# Editing a nanobody against a bacterial cystatin domain-containing protein

Target, a bacterial cystatin domain-containing protein: MSNNSIPGGWTAFNFDLTPEAKKVFTEAVNLVGVTYTPFAFATQVVAGTNYSFLAKAQTVVPNAQTRVVKLHIYQPPQGQPHITQIIDIQP

Starting nanobody, numbered sequentially rather than by an antibody scheme: QLQLVESGGGLVQAGGSMRLSCAASGFTDDDEMGWHRQAPGKQRELVAKIIDDFTKYDDSVKGRFTISRDNTKNTVYLQMNSLKVEDTAVYYCAAIVFSSASSDYYWGQGTQVTVSS

The predicted pose of the binder on its target:
Amino acid sequence: MSNNSIPGGWTAFNFDLTPEAKKVFTEAVNLVGVTYTPFAFATQVVAGTNYSFLAKAQTVVPNAQTRVVKLHIYQPPQGQPHITQIIDIQP
Amino acid sequence: QLQLVESGGGLVQAGGSMRLSCAASGFTDDDEMGWHRQAPGKQRELVAKIIDDFTKYDDSVKGRFTISRDNTKNTVYLQMNSLKVEDTAVYYCAAIVFSSASSDYYWGQGTQVTVSS
């Protein structure tokens, strides 16, 4: 972890997903009728780690429109990460 | 060019086994790969996914199905054991490319698995 991590502070968005971020995303995000493809993330050190992903969202139907969402995922110090919030991002 | 092509589906009796293969041209170890299934009248649902050495399974298939990846052949497998009639579905290979330039979700064309009693 870089020394930019202060409890309560968020890092800047990183557009290069780290292997750790990819695993957290893959573990927490289940497909049920919508696909999410992340293109950026930020972290916040708490008791564990909060992740904020920016992602494309697309309903699994022909010709679905692409939306942008923010996915918040909490990775506890022990245990599995889980989604805490999905926020549609409007133009 | 990125392409996913499934094979190995067909008719199998309940209690039997089957292995699905997904030829995954152009994908790398850093990509999420997975298998999904869609039964008639239902939404497409996750069966299993893999990234690097991490795997995750839907509860309905745990202990019966195994996802694996052979990076030297660019192939993802789904070994299905103790098959049940409820496993009947079209099975799709899927992938996420984690890239800021071209992040997208890719689907194969699907392969039918029919489990008869």

All binding outcomes here were computed from predicted structures; nothing was measured.

## 1. D53G and Y105E

With D53G and Y105E introduced, predicted affinity fell sharply, and the starting sequence remained the working design. In the binder, CDR2 Asp53 had formed a salt bridge with target Lys23, and CDR3 Tyr105 had rested on target Thr35 and Thr37. The variant gave up both the bridging carboxylate and the aromatic ring, and could not be placed reliably on the target. Either edit could have been responsible.

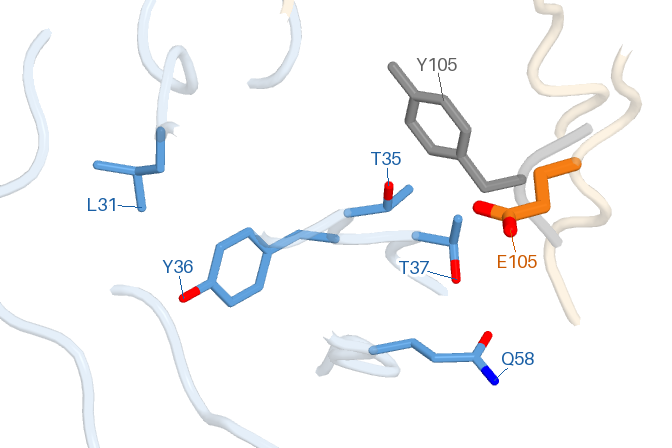
Y105E near target Thr35 and Thr37, with the old side chain gray, the new one orange and target residues blue. These views use one predicted model apiece and draw its polar contacts as dashes; only those that persist from model to model count as bonds in the text.

## 2. K49E and S103Y

The computed verdict on K49E with S103Y was much weaker binding, and both were dropped. Binder Lys49, in CDR2, had hydrogen-bonded to the backbone of target Thr26 and Val29, while CDR3 Ser103 had contacted target Thr37, Pro38 and Lys56. No dependable complex emerged. Glutamate cannot donate hydrogen bonds as lysine does, and tyrosine may have been too large for the serine's place.

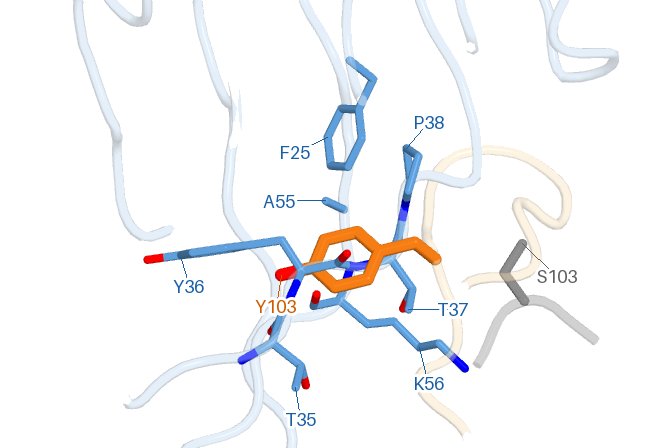
S103Y, overlaid on the working design's pose, near target Thr37, Pro38 and Lys56.

## 3. I96F and S103I

The variant carrying I96F and S103I showed a large loss in predicted affinity and was set aside. Both CDR3 positions had lain against target Thr37, and binder Ser103 had also hydrogen-bonded to the backbone of target Pro38. Added bulk or the missing hydroxyl might explain the loss, but the binding geometry was too uncertain to tell.

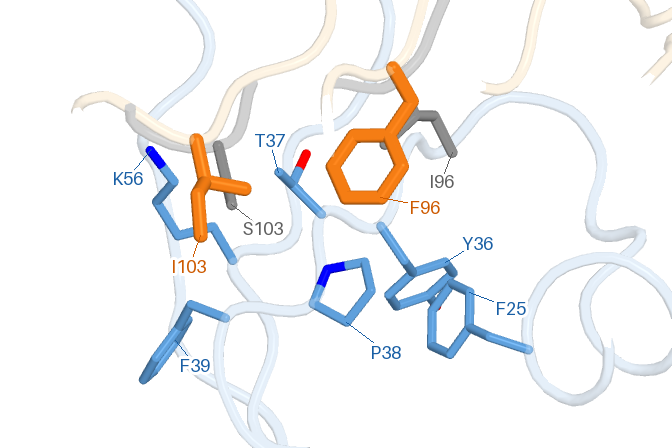
I96F and S103I beside target Phe25, Thr37 and Pro38.

## 4. I51L and S100P

Engineered into the working design, I51L and S100P tightened predicted binding, and both were carried forward. In CDR2, Ile51 had touched Lys22, Lys23 and Thr26 on the target helix; leucine kept the contacts with Lys22 and Thr26. In CDR3, Ser100 had rested against target Phe15, whereas proline only grazed target Phe15, Asp16 and Phe39. These contacts did not explain the gain. Leucine's shape may have suited the helix, or proline may have stiffened the loop.

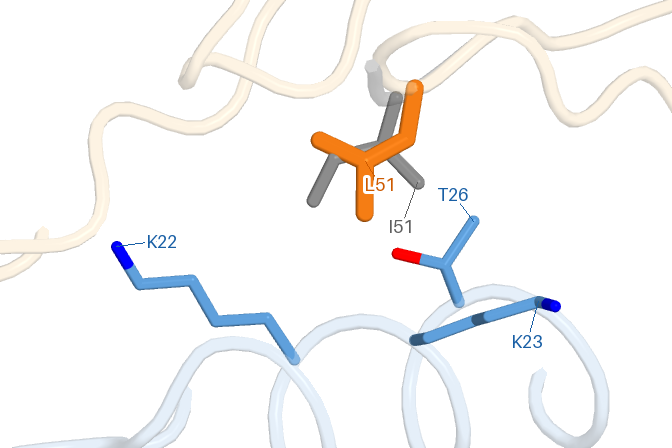
I51L beside target Lys22, Lys23 and Thr26.

## 5. S103T

The S103T variant was predicted to bind about as well as the working design, so serine stayed. Threonine preserved the hydrogen bond from the CDR3 backbone to target Lys56, but lost the packing against target Thr37 and the bond to the backbone of target Pro38. Those lost contacts therefore seemed to contribute little.

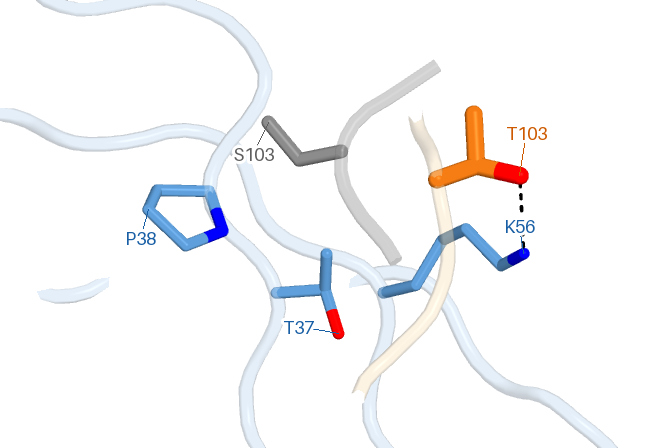
S103T with target Thr37, Pro38 and Lys56.

## 6. K56R and I96R

Once K56R and I96R were introduced, predicted affinity rose greatly, and both joined the working design. Binder Lys56, in CDR2, had hydrogen-bonded to the backbone of target Glu27; arginine instead bonded to and lay against target Asn30. In CDR3, Ile96 had by now only brushed the target. Arg96 packed against target Phe25 and Thr37 and hydrogen-bonded to the backbone of target Tyr36.

Elsewhere, binder Asp30 regained a salt bridge with target Lys22, while some framework contacts with target Gly33 and Thr35 disappeared. Arginine's long stem and polar tip plausibly suited position 96, although this pair alone could not assign the credit.

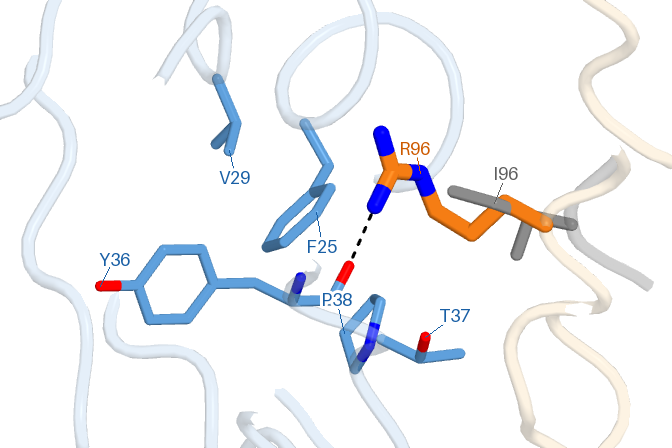
I96R among target Phe25, Tyr36 and Thr37.

## 7. L51K and F98R

For L51K with F98R, the computed verdict was far poorer binding, and neither was kept. Binder Phe98, in CDR3, had nestled among target Leu17, Lys22, Phe25 and Pro38, and binder Leu51 had also touched that lysine. The variant had no well-defined placement. Both edits put positive charge where nonpolar side chains had met target Lys22, which may have added repulsion to the loss of packing.

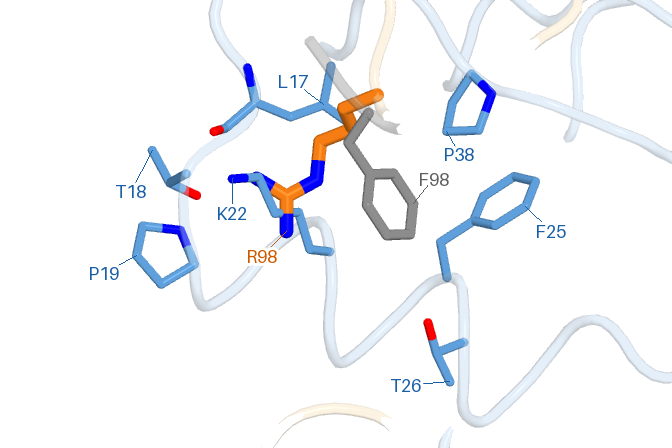
F98R, superimposed on the working design's pose, near target Leu17, Lys22, Phe25 and Pro38.

## 8. R56H

Variant R56H showed essentially no change in predicted affinity, and arginine was retained. Histidine at this CDR2 position still lay against target Asn30 but made no hydrogen bond to it. That bond appeared dispensable, which indirectly pointed to binder Arg96 as the more important change in variant 6.

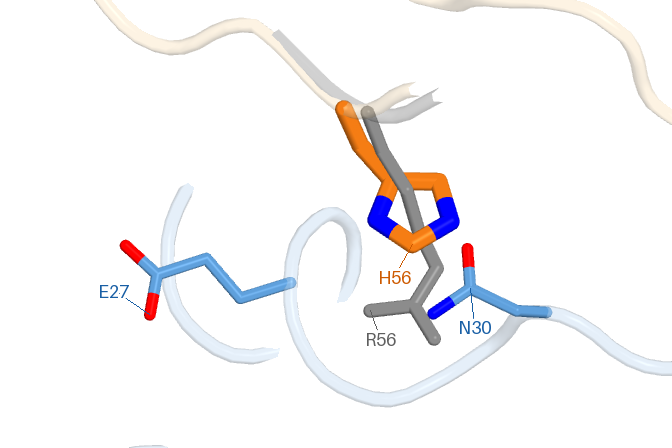
R56H next to target Glu27 and Asn30.

## 9. F54V and P100S

Built into the working design, F54V and P100S roughly preserved predicted binding and were not adopted. CDR2 Phe54 had covered target Thr26 and Glu27, while valine met target Lys23 and Glu27. The restored binder Ser100 touched target Phe15 and hydrogen-bonded to its backbone, and binder Asp30 lost its salt bridge. Unless opposing effects cancelled, neither the ring at 54 nor the proline at 100 was essential.

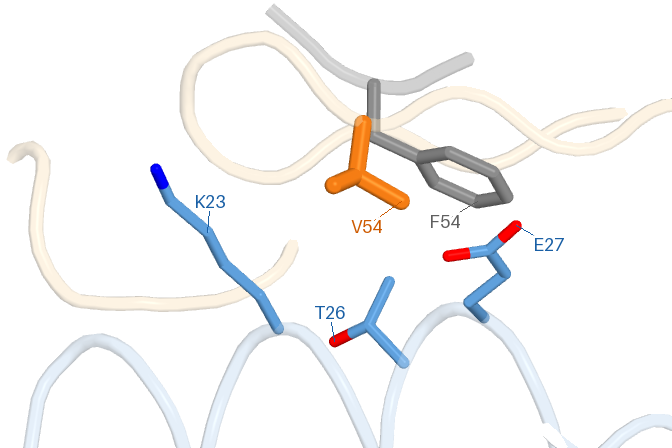
F54V alongside target Lys23, Thr26 and Glu27.

## 10. L51P

The L51P variant was predicted to bind far worse and was discarded. Binder Leu51 had leaned on target Lys22 and Thr26; with proline, no trustworthy arrangement of the two proteins was found. Proline has less reach and restricts the backbone, so it may have both removed the packing and distorted CDR2.

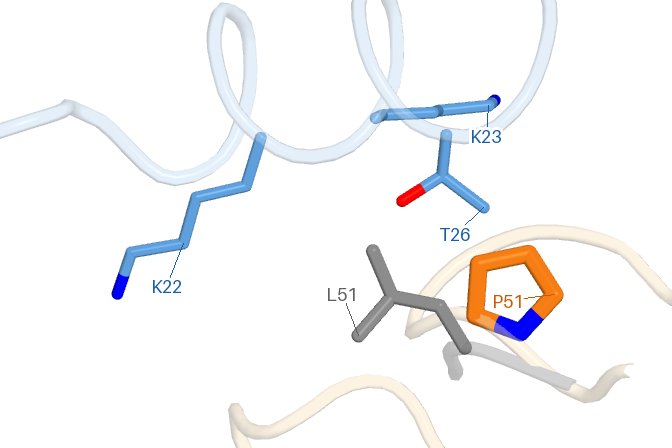
L51P, overlaid on the working design's pose, with target Lys22, Lys23 and Thr26.

## 11. D30E and L51I

With D30E and L51I in place, predicted affinity dropped steeply, and both were rejected. In CDR1, Glu30 kept the salt bridge to target Lys22 and added contact with target Pro19. Binder Ile51 touched target Lys23 as well as Lys22 and Thr26.

Farther away, binder Asp104 gained a salt bridge with target Lys56, but binder Arg96, Ser103 and Trp107 lost contacts with target Phe25, Lys56 and Val60, respectively. These conservative edits may have shifted the whole binder, adding local contacts at the expense of distant ones.

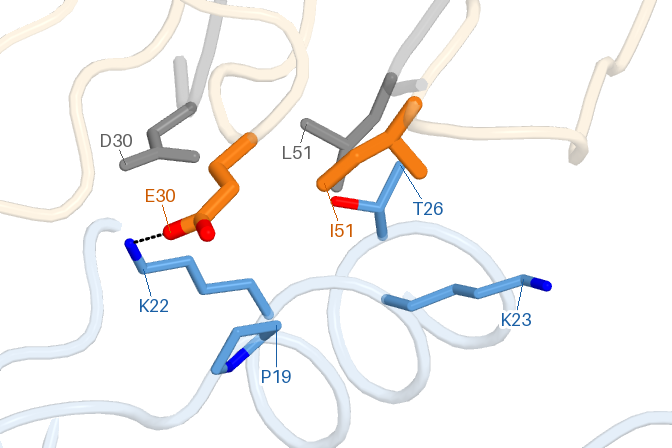
D30E and L51I near target Pro19, Lys22, Lys23 and Thr26.

## 12. R96W and V97Q

The verdict on R96W with V97Q was a large decline in modelled binding, so the working design stood. In CDR3, Trp96 spread across target Leu17, Lys22, Phe25, Thr37 and Pro38 but lacked arginine's bond to the backbone of target Tyr36. Binder Val97 had skimmed target Thr37, and glutamine found no lasting partner.

Binder Phe98 meanwhile lost contact with target Lys22 and Pro38, and binder Asp30 exchanged its salt bridge for a backbone hydrogen bond. The bulky tryptophan may have competed with Phe98 for the same surface.

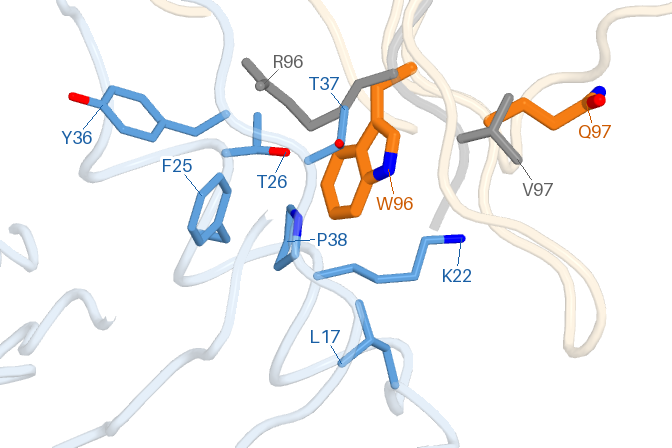
R96W and V97Q with target Leu17, Lys22, Phe25, Tyr36 and Pro38.

## 13. F98Y

Assessed against the target, variant F98Y gave about the same predicted affinity, and phenylalanine stayed. Tyrosine kept this CDR3 position's packing against target Leu17, Lys22, Phe25 and Pro38, and added hydrogen bonds to target Thr26 and to the backbone of Lys22 and Thr26. A hydroxyl must shed water to enter an interface, so the new bonds may only have repaid that cost.

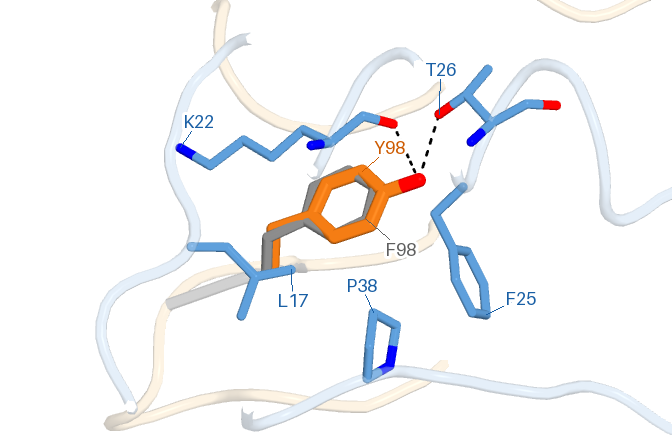
F98Y among target Leu17, Lys22, Phe25, Thr26 and Pro38.

## 14. L51N

Placed in the working design, L51N greatly loosened predicted binding and was not kept. Asparagine touched and hydrogen-bonded to target Thr26, but lost leucine's contact with target Lys22. Lysine has a long hydrocarbon stem, and nonpolar packing against it was probably worth more to CDR2 than the new polar bond.

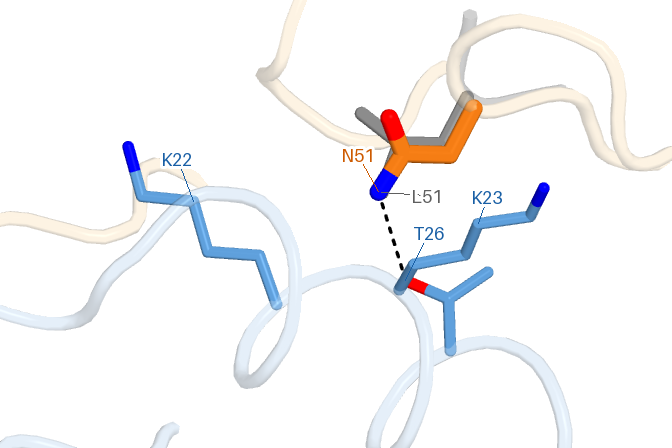
L51N facing target Lys22, Lys23 and Thr26.

## 15. R96I and D104K

The variant with R96I and D104K, both in CDR3, bound far worse in the prediction and was abandoned. Isoleucine reduced arginine's packing and hydrogen bond to glancing contact with target Phe25, Tyr36 and Thr37. Binder Asp104 had lightly touched target Thr37, Lys56 and Gln58, whereas lysine grazed only Thr37.

The framework gained contacts with target Leu31 and Gly33 while binder Asp30 lost its salt bridge, partly reversing the shift in variant 6. This again suggested a role for binder Arg96, though a positive charge near target Lys56 could also have hurt.

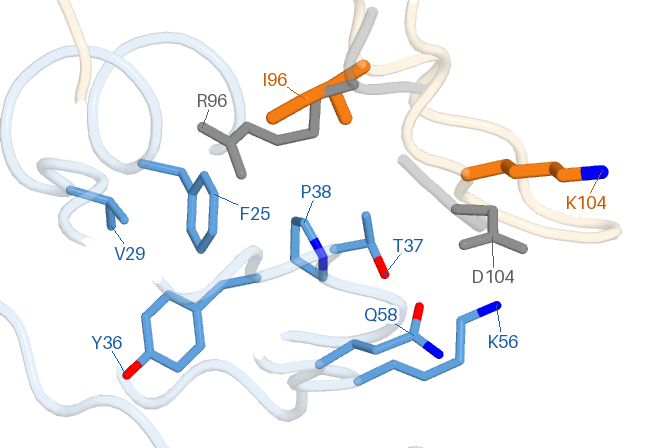
R96I and D104K near target Phe25, Tyr36, Thr37, Lys56 and Gln58.

## 16. R96Y and F98V

With R96Y and F98V introduced, expected affinity fell a long way, and neither edit was retained. The complex could not be modelled with confidence. Tyrosine may have failed to reproduce binder Arg96's bond to the backbone of target Tyr36, and valine was probably too short to replace binder Phe98 against target Leu17, Phe25 and Pro38.

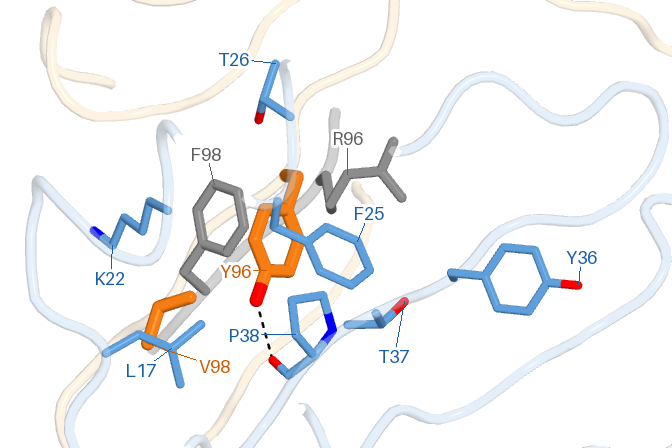
R96Y and F98V beside target Leu17, Phe25, Tyr36 and Pro38.

## 17. Y105E

For Y105E alone, the computed verdict was much worse binding, and tyrosine remained in CDR3. Glutamate still touched target Thr35, but binder Asp30 lost its salt bridge to target Lys22, and framework Trp107 lost contact with target Val60. The ring may have helped seat the binder on the target's strands in a way a flexible, charged side chain could not. This edit could by itself have accounted for the loss in variant 1.

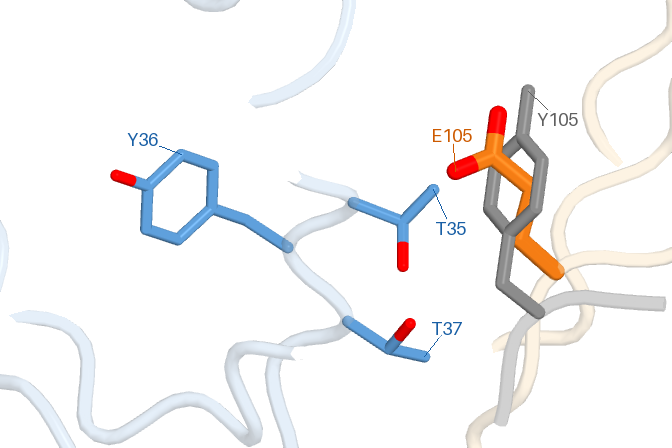
Y105E against target Thr35, Tyr36 and Thr37.

## 18. F98E

Variant F98E brought a large loss in predicted affinity and was dropped. Binder Phe98 had covered target Leu17, Lys22, Phe25 and Pro38, and without it no reliable binding geometry emerged. Although target Lys22 offered a possible charge partner, this mostly nonpolar patch seemed to need a ring, consistent with tyrosine being the only tolerated replacement tried.

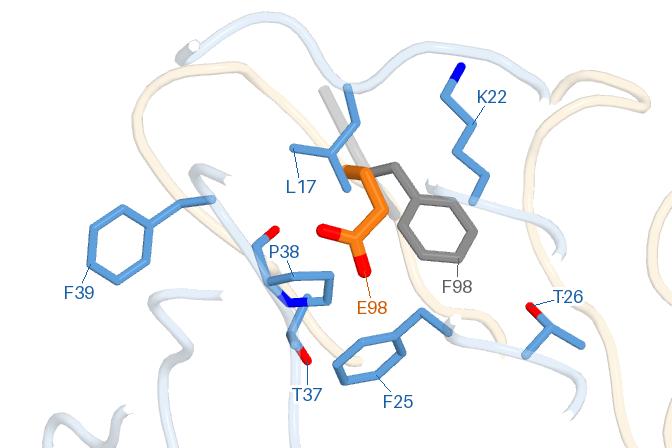
F98E, superimposed on the working design's pose, near target Leu17, Lys22, Phe25 and Pro38.

## 19. D104Y

Engineered into the working design, D104Y strengthened predicted binding and was kept. Where CDR3 Asp104 had made only faint contacts, tyrosine packed against target Gln58, and the backbone of neighbouring binder Tyr105 gained a hydrogen bond to the same glutamine. Binder Arg56 lost its packing against target Asn30. The ring plausibly settled this stretch of CDR3 against the target strand.

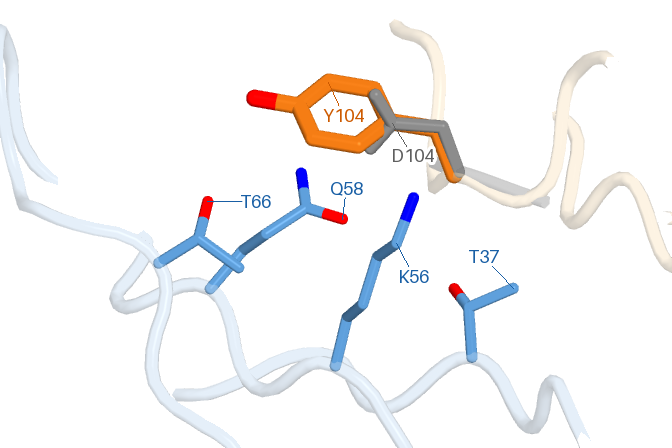
D104Y with target Thr37, Lys56, Gln58 and Thr66.

## The resulting design

The best design overall carried I51L, K56R, I96R, S100P and D104Y. It was predicted to bind far better than the starting nanobody, with a confidently modelled interface.

Its sequence: QLQLVESGGGLVQAGGSMRLSCAASGFTDDDEMGWHRQAPGKQRELVAKILDDFTRYDDSVKGRFTISRDNTKNTVYLQMNSLKVEDTAVYYCAARVFSPASSYYYWGQGTQVTVSS

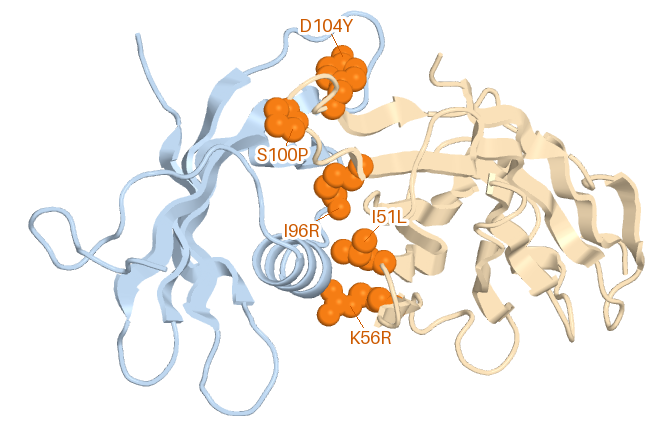
The whole final complex, with the target pale blue, the binder pale orange and side chains that differ from the start as orange spheres.

## What this target wants from a binder

The predictions favored a binder that gripped both the target helix around Lys22, Phe25 and Thr26 and the nearby strands. On the helix side, they favored leucine at binder position 51 and an aromatic ring, phenylalanine or tyrosine, at 98. Between helix and strand, they favored arginine at 96, which combined packing with a hydrogen bond to the backbone of target Tyr36, although that position was never edited alone. Along the strands, they favored tyrosines at binder positions 104 and 105, against target Gln58 and Thr35.

Binder Asp30, Glu32 and Lys49 supplied polar contacts to the helix, but their separate contributions were not isolated. There was more freedom elsewhere in the binder, which tolerated histidine at 56, threonine at 103, and valine at 54 together with serine at 100.

The predictions disfavored asparagine or proline at binder position 51, and glutamate at 98 or 105. Paired edits also cautioned, less directly, against positive charge at 51, 98 or 104, aromatic rings at 96, and bulky residues at 103. Extra contacts alone did not ensure a gain: the favored designs kept their nonpolar packing on the helix while improving the fit of CDR3 along the strands.